A binder for this site on the putative thioesterase domain-containing protein from Neisseria chenwenguii faced a problem of mixed chemistry. The surface, built mostly from helices and loops, set nonpolar side chains among acidic groups and histidines. Covering the greasy parts meant also accommodating polar neighbors, which give up their water only at a cost.

The target sequence was: MNADTVCAQILQDALLRYIPAVRTLGIRVLTADPRSVSLLLPLAENANHHTLFGGSSALAATLCGWAMTHLLCPDADGNIVIQNSKIRYLRPAFSDGTVSARITDEAAVAQFHEDFVTKGKAKIDIAVEIRSGGELATAFEGRYVALKR

The starting design, an 80-residue minibinder, was: DLEDLLKLVDDPTTKQQLKQMWYFFEKALKKVPDIPDPDERMNLIVNLFDKHYGEKFRDKEIYDRFYKLMEEITKERFSQ

Here is the predicted structure of the unmutated complex.
């Protein structure tokens, strides 16, 4: 048992509680820490003509950004919505997708935290990638809003 | 408890860092209930935080107080 496995399990439990579609599509958390998330999007449950269905890719990317926002702001207690997004389908994905987000801009995180505490509402932009067989298949950007209950 | 510690903090970023650490701490206690050595148990929990919070935490005195609070709660939880 190690810290990385514990973090992934904590996030998996939260996703299943807040967003039951995670179970239906077979999505699993691979890794999680306070600044990054990766999910498995299995091909078997999400295929269209032997490649990942674009709708499942959009859902998984949207979920990844939601999950990243949840890790930044557990105090929102799942009150997180997506305001807008852009998705680009770059190439077919012939195997399971690895869906990942990483935040390196600490100034953006600090501003997000300040807004949530002072205004009860905070926004953050999260980039998500889906890789399949090591190749970038889908690029996604989403603006997420966390709201204090 | 956490509320007493939060009363010592005016900075919104520090407050959110404490709340984030508390979230992971509470969930981690539920995932590591059967480690008998209290030092081993605490080290696992601390690795969740020090990797990502320890060097970035704005107020080191508050971090030390939070660490002591975690240590006390962990000992109480697993002394039964």
């Amino acid at each position: 048992m190690n810290a990385d496995t514990v973090c992934a399990q904590i996030l998996q439990d939260a996703l299943l509680r807040y967003i039951p579609a995670v179970r239906t599509l077979g999505i699993r958390v691979l890794t999680a820490d306070p600044r990054s998330v990766s999910l498995l999007l299995p091909l078997a449950e999400n295929a269209n003509h032997h490649t990942l269905f674009g709708g499942s890719s959009a859902l998984a990317a949207t979920l990844c950004g939601w999950a990243m926002t949840h890790l930044l702001c557990p105090d929102a207690d799942g009150n997180i919505v997506i305001q807008n997004s852009k998705i680009r389908y770059l190439r077919p994905a012939f195997s399971d997708g690895t869906v990942s987000a990483r935040i390196t801009d600490e100034a953006a995180v600090a501003q997000f935290h300040e807004d949530f505490v002072t205004k009860g509402k905070a926004k953050i932009d999260i980039a998500v990638e889906i890789r399949s067989g090591g190749e970038l298949a889908t690029a996604f950007e989403g603006r997420y809003v966390a709201l204090k209950r | 408890d956490l509320e007493d510690l939060l009363k010592l903090v005016d900075d919104p970023t520090t407050k959110q860092q404490l709340k984030q650490m508390w979230y992971f701490f509470e969930k981690a206690l539920k995932k590591v209930p059967d480690i008998p050595d209290p030092d081993e148990r605490m080290n696992l929990i601390v690795n969740l935080f020090d990797k990502h919070y320890g060097e970035k935490f704005r107020d080191k005195e508050i971090y030390d107080r939070f660490y002591k609070l975690m240590e006390e709660i962990t000992k109480e939880r697993f002394s039964q």

Each variant was made from the running best, initially this design, which met the target with its second and third helices. All structures and effects on binding described here were computed, and none was tested by experiment.

The first variant, L44I in helix 3, was predicted to bind about as well as the start. Leucine had rested against the target's Met1, Asn2 and Ala3, and isoleucine kept the first two while trading Ala3 for Val6. This end of the target seemed to accept either nonpolar shape, and the starting design stayed.

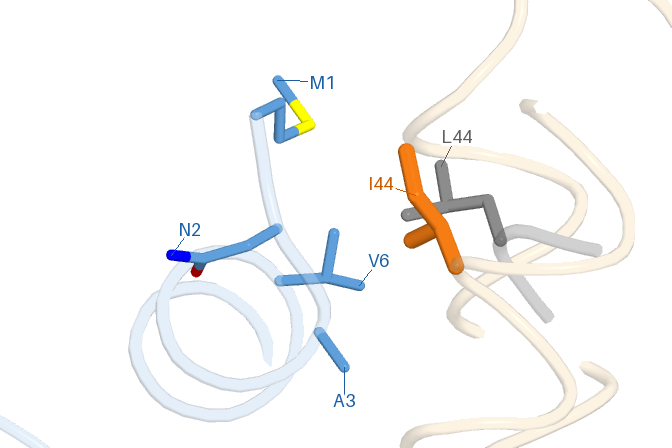
L44I beside target Met1, Asn2, Ala3 and Val6, with the old side chain in gray, the new one in orange and target residues in blue. Throughout, dashed lines are the polar contacts of just the one model drawn; the text follows the consensus of the predictions, so the two can differ.

Y23A, in helix 2, underperformed severely in silico. The tyrosine had lain against the target's Ile10, His70 and Pro74 and formed a hydrogen bond with His70. With alanine, the binder could not be placed reliably, probably because a methyl group offered neither the ring's broad surface nor its hydroxyl.

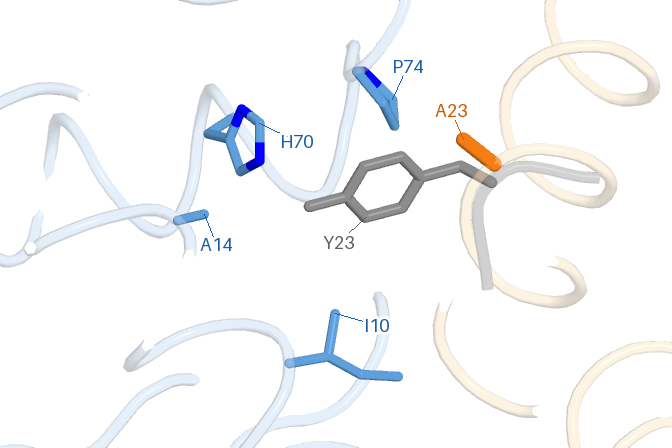
Y23A laid onto the earlier design's pose, with target Ile10, Ala14, His70 and Pro74.

Two helix 2 replacements, Q16D and K27L, were together computed to be highly unfavorable. The binder's Gln16 had touched target His113 and Val117, while its Lys27 lay on target Ile10, near the like charge of Arg17. Any relief from removing that repulsion was not enough, and with no dependable model of the complex, the damage could not be assigned to either change.

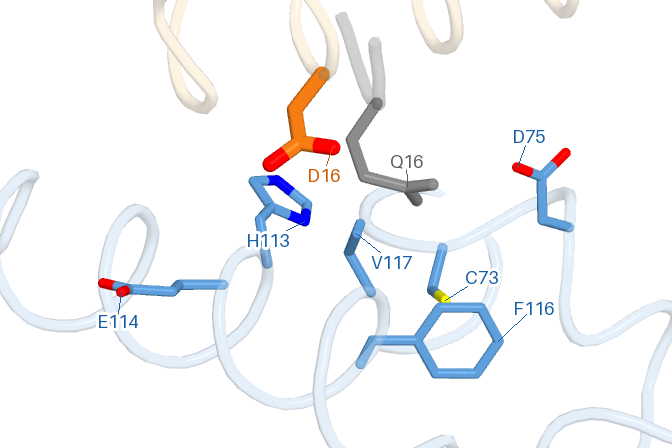
Q16D with nearby target residues, including Asp75, His113, Glu114 and Val117.

With K31R, further along helix 2, predicted binding hardly moved. Arginine preserved the lysine's salt bridge to target Asp13 and its contact with Gln9, and exchanged Val6 for Ile10. Either long, positive side chain apparently served, and lysine was retained.

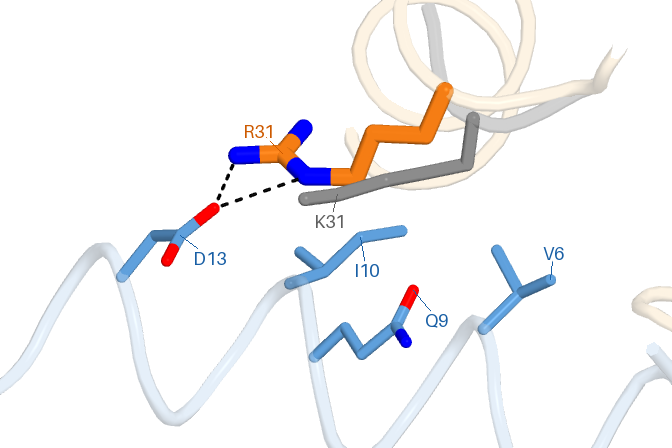
K31R with target Val6, Gln9, Ile10 and Asp13.

The variant combining K27E with K51L was predicted to bind more weakly. Glutamate reversed the binder's charge near target Ile10 and Arg17, while leucine in helix 3 removed the lysine that had paired with target Asp4. Losing that salt bridge was a plausible cause, but the placement of the binder was uncertain and the two effects could not be separated.

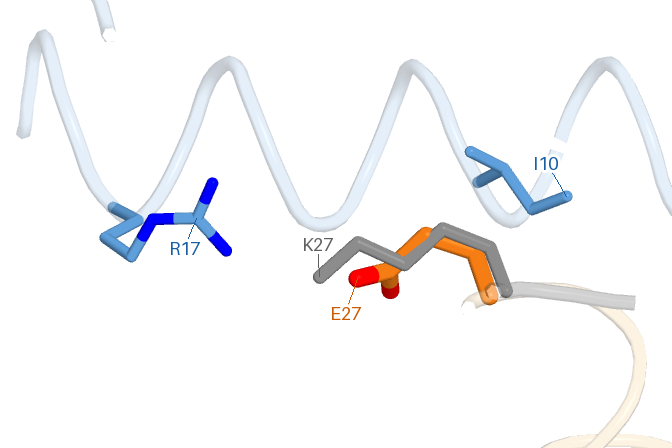
K27E with target Ile10 and Arg17.

Y53F, in helix 3, outperformed the starting design in silico by a wide margin and became the running best. Both rings sat against target Pro34, so removing the hydroxyl may have suited a nonpolar spot where it had no hydrogen bond to the target. The interface also shifted elsewhere: binder Pro12 reached target Glu114, and binder Thr13 settled against target Ala110 and hydrogen-bonded to its backbone, while binder Gln20 lost its bond to the backbone of target Leu72. Some of the benefit may have come from this reseating.

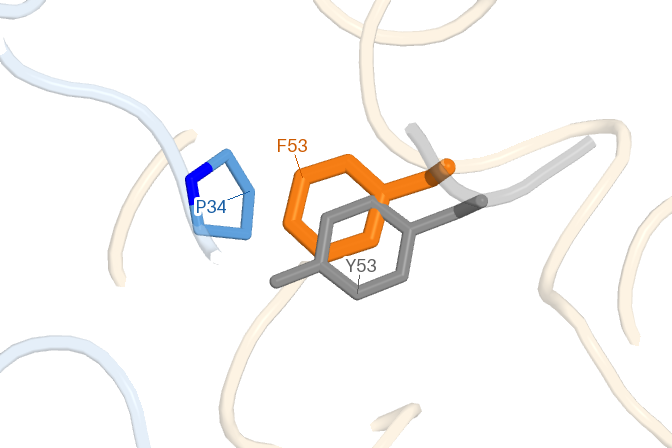
Y53F next to target Pro34.

On that new background, K56L in helix 3 was computed to be strongly unfavorable. The lysine had only grazed the target's Arg35 and Glu106, yet the leucine variant had no trustworthy bound arrangement. Such faint contacts did not explain so large a drop.

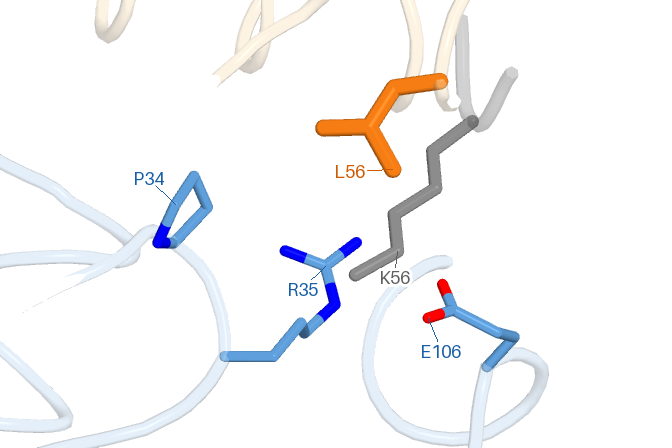
K56L with target Pro34, Arg35 and Glu106.

Enlarging a helix 2 ring with F24W left predicted binding essentially unchanged. Tryptophan kept the phenylalanine's contacts with target Cys7, Pro34 and Leu71 and added Ile10, Ala32 and Asp33. Elsewhere, binder Gln20 gained contact with target Leu72 and a hydrogen bond to His113, but the binder's Thr13 and Leu44 lost their packing against target Ala110 and Met1, respectively. Gains and losses may have canceled, and phenylalanine stayed.

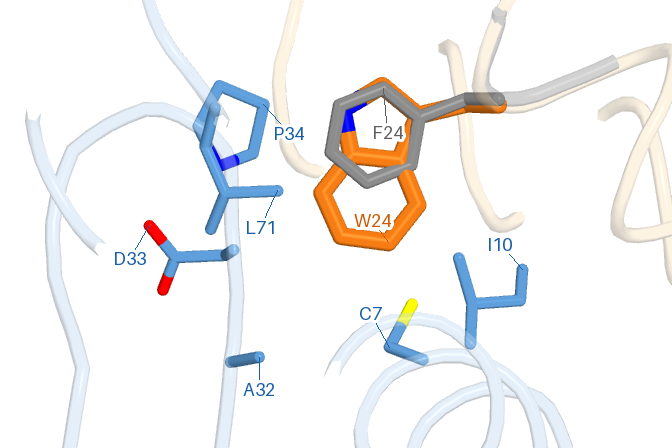
F24W among target Cys7, Ile10, Ala32, Asp33, Pro34 and Leu71.

Q16E and Q20E, a turn apart in helix 2, gave a variant predicted to bind far more weakly. Binder Gln16 had leaned on target His113 and Val117, and binder Gln20 had touched target Pro74 and hydrogen-bonded to the backbone of Leu71. No convincing complex emerged with the glutamates. They resemble glutamine in shape but lack its hydrogen bond donor, and their charges may have been repelled by the target's Asp75 and Glu114. Either or both could have been responsible.

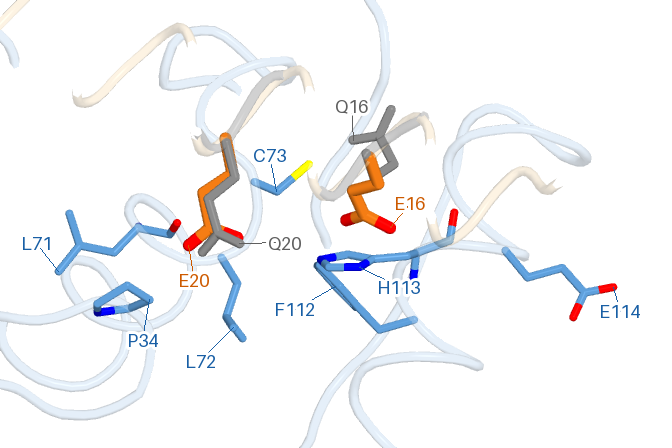
Q16E and Q20E laid onto the earlier design's pose, with target residues including Leu71, Leu72, His113 and Glu114.

Pairing Q16M with K31L was computed to be roughly neutral, and neither was kept. Methionine added target Cys73 and Phe116 to the glutamine's contacts with His113 and Val117. Leucine touched only target Gln9, giving up Val6 and the Asp13 salt bridge, and binder Thr13 lost its hold on target Ala110. Better nonpolar packing in one place might have offset the losses in others.

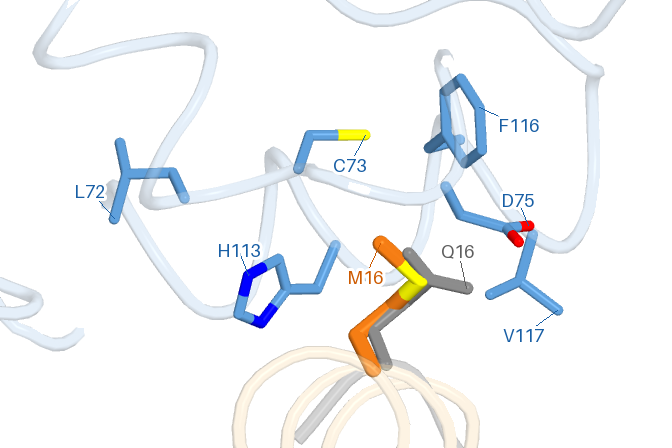
Q16M with target Leu72, Cys73, Asp75, His113, Phe116 and Val117.

A variant carrying Y23L and L44P greatly underperformed in silico, leaving its position on the target unresolved. Leucine could not reproduce the tyrosine's flat ring or its hydrogen bond to target His70. Proline, which lacks a backbone amide hydrogen, may have distorted helix 3 where binder Leu44 had met target Met1, Asn2 and Val6. The pair did not reveal which mattered more.

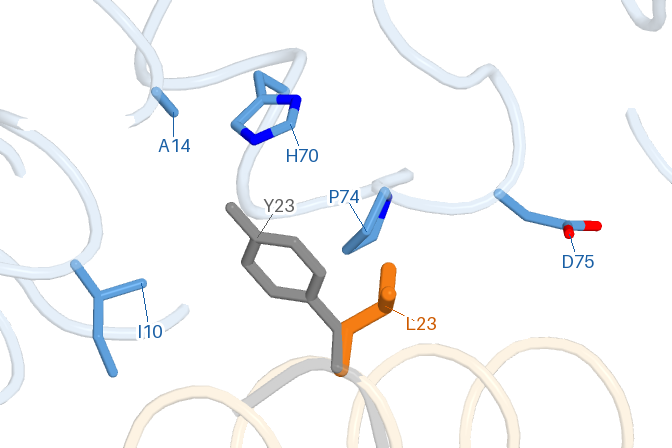
Y23L laid onto the earlier design's pose, with target Ile10, Ala14, His70, Pro74 and Asp75.

For Y23E with K31R, the prediction was much weaker binding, without a well-defined complex. Arginine had earlier preserved the salt bridge to target Asp13 at no apparent cost, so suspicion fell on binder position 23. A charged glutamate was probably a poor substitute for a ring lying against target Ile10, His70 and Pro74.

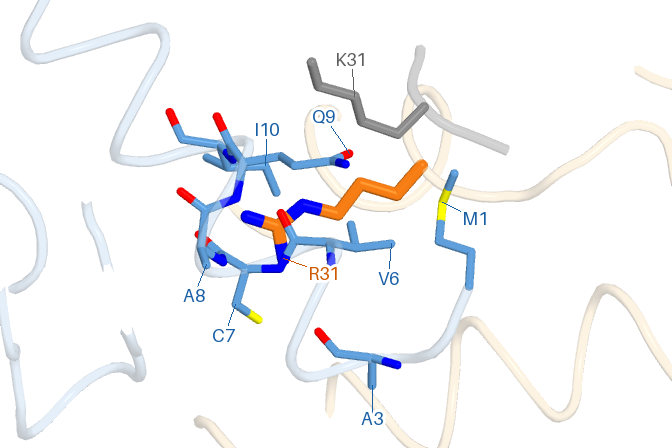
K31R laid onto the earlier design's pose, with target residues including Val6, Gln9 and Ile10.

K27A underperformed the running best in silico. Alanine still touched target Ile10, as lysine had, while binder Leu48 gained contact with target Ala3 and binder Lys31 lost target Gln9. A longer side chain may have covered Ile10 more fully, although the contacts offered no clear explanation.

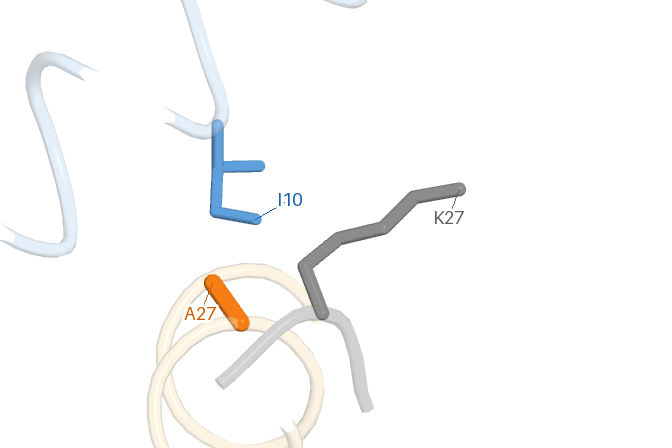
K27A next to target Ile10.

K27E and L44I together were predicted to bind more tightly, and both joined Y53F in the running best. Glutamate maintained the contact with target Ile10, and isoleucine kept target Met1 and Asn2 while releasing Val6. The binder's Pro12, Gln16 and Gln20 picked up the target's Thr118, Phe116 and Leu72, respectively, though binder Lys19 stopped packing against target Asp75.

A negative charge may have suited the neighborhood of target Arg17, but no salt bridge to it appeared. L44I alone had been neutral and K27E with K51L unfavorable, both before Y53F, so neither replacement could take sole credit.

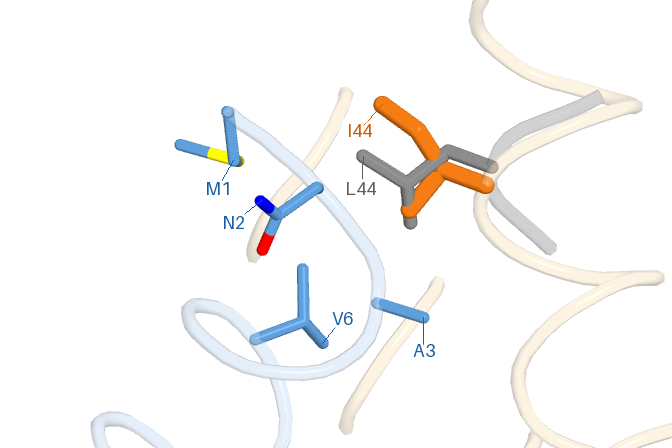
L44I with target Met1, Asn2, Ala3 and Val6.

The helix 3 replacement L48R was computed to be very unfavorable. Leucine had rested on target Cys7. Arginine kept that contact and added Ala3, a salt bridge to Asp4 and a hydrogen bond to the backbone of Ala32. However, binder Lys51 lost its own bridge to target Asp4, and binder Gln16 lost target Phe116. The new ion pair thus only displaced an old one, and drawing a charge out of water into a nonpolar spot probably cost more than the extra contacts returned.

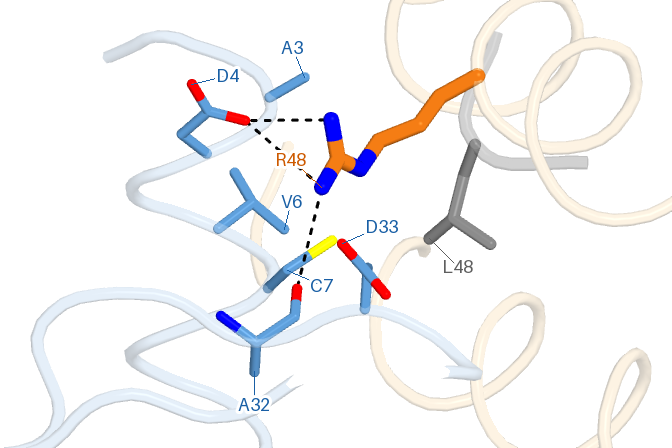
L48R with target Ala3, Asp4, Val6, Cys7, Ala32 and Asp33.

K19Y, in helix 2, performed on a par with the running best in silico and was not adopted. Tyrosine lay against target Asp75 where lysine had formed a salt bridge, and binder Gln16 slipped away from target Phe116. That particular ion pair appeared replaceable.

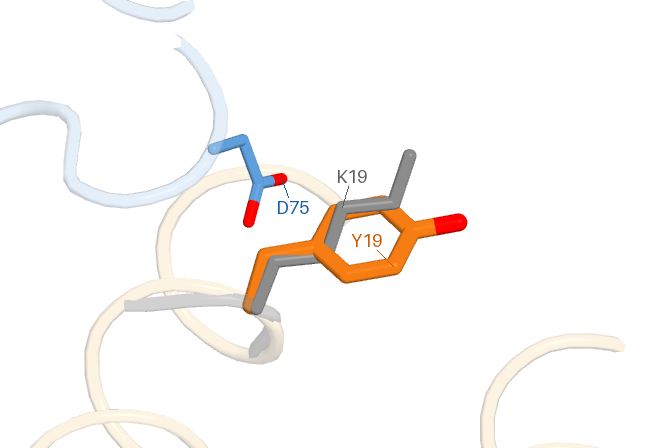
K19Y next to target Asp75.

K56L, now made alongside K27E, L44I and Y53F, was computed to be favorable and was carried forward. In this background the lysine had packed against target Arg35 and Glu106, whereas leucine lay on Pro34 and Arg35. It plausibly extended the nonpolar cover over Pro34 while removing a positive charge beside Arg35, outweighing the contacts that binder Pro12 and Gln20 lost with target Thr118 and Leu72. The same replacement had been strongly unfavorable before K27E and L44I, suggesting that its value depended on how the rest of the binder sat.

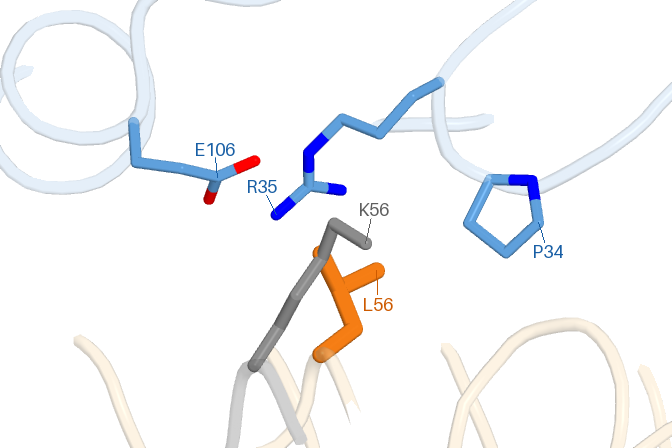
K56L beside target Pro34, Arg35 and Glu106.

K19R made no appreciable difference to predicted binding, so lysine remained. Both side chains touched target Asp75 and formed a salt bridge with it, as their shared charge would suggest. Elsewhere, binder Pro12 regained target Thr118 and binder Gln20 lost target Pro74.

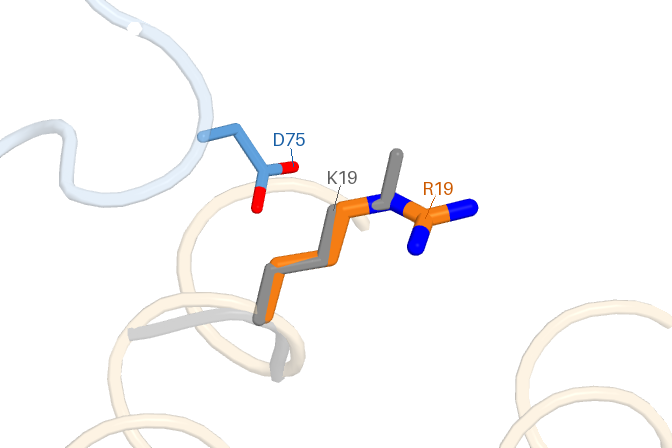
K19R next to target Asp75.

The best design overall carried K27E, L44I, Y53F and K56L. It was predicted to bind far more tightly than the start, and its interface was modeled with confidence.

Its sequence was: DLEDLLKLVDDPTTKQQLKQMWYFFEEALKKVPDIPDPDERMNIIVNLFDKHFGELFRDKEIYDRFYKLMEEITKERFSQ

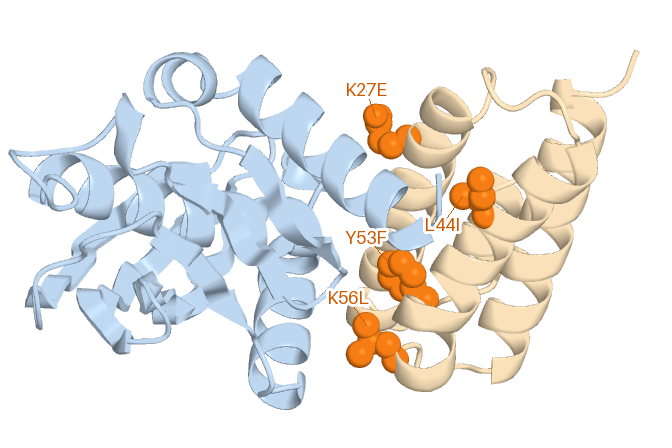
The whole final complex, with the target in pale blue, the binder in pale orange and side chains that differ from the start as orange spheres.

On binder helix 2, the predictions favored tyrosine at position 23, covering target Ile10 and Pro74 and hydrogen-bonding to His70; every variant without it fared far worse. Beside it, either phenylalanine or tryptophan at 24 suited target Cys7, Pro34 and Leu71. Neutral glutamines served at binder positions 16 and 20, and position 27 did better with a long side chain than with alanine, with glutamate favored in the company of Ile44. Binder positions 19 and 31 paired with target Asp75 and Asp13 but tolerated alternatives.

On binder helix 3, the predictions favored nonpolar side chains: isoleucine or leucine at 44 by the target's N terminus, leucine at 48 on target Cys7, and phenylalanine at 53 on target Pro34, joined by leucine at 56 only once Glu27 and Ile44 were present. Binder Lys51 looked worth keeping for its salt bridge to target Asp4. The changes to avoid were removing the ring at 23, placing arginine at 48 and, on the less direct evidence of paired replacements, introducing acids at 16 and 20 or proline at 44.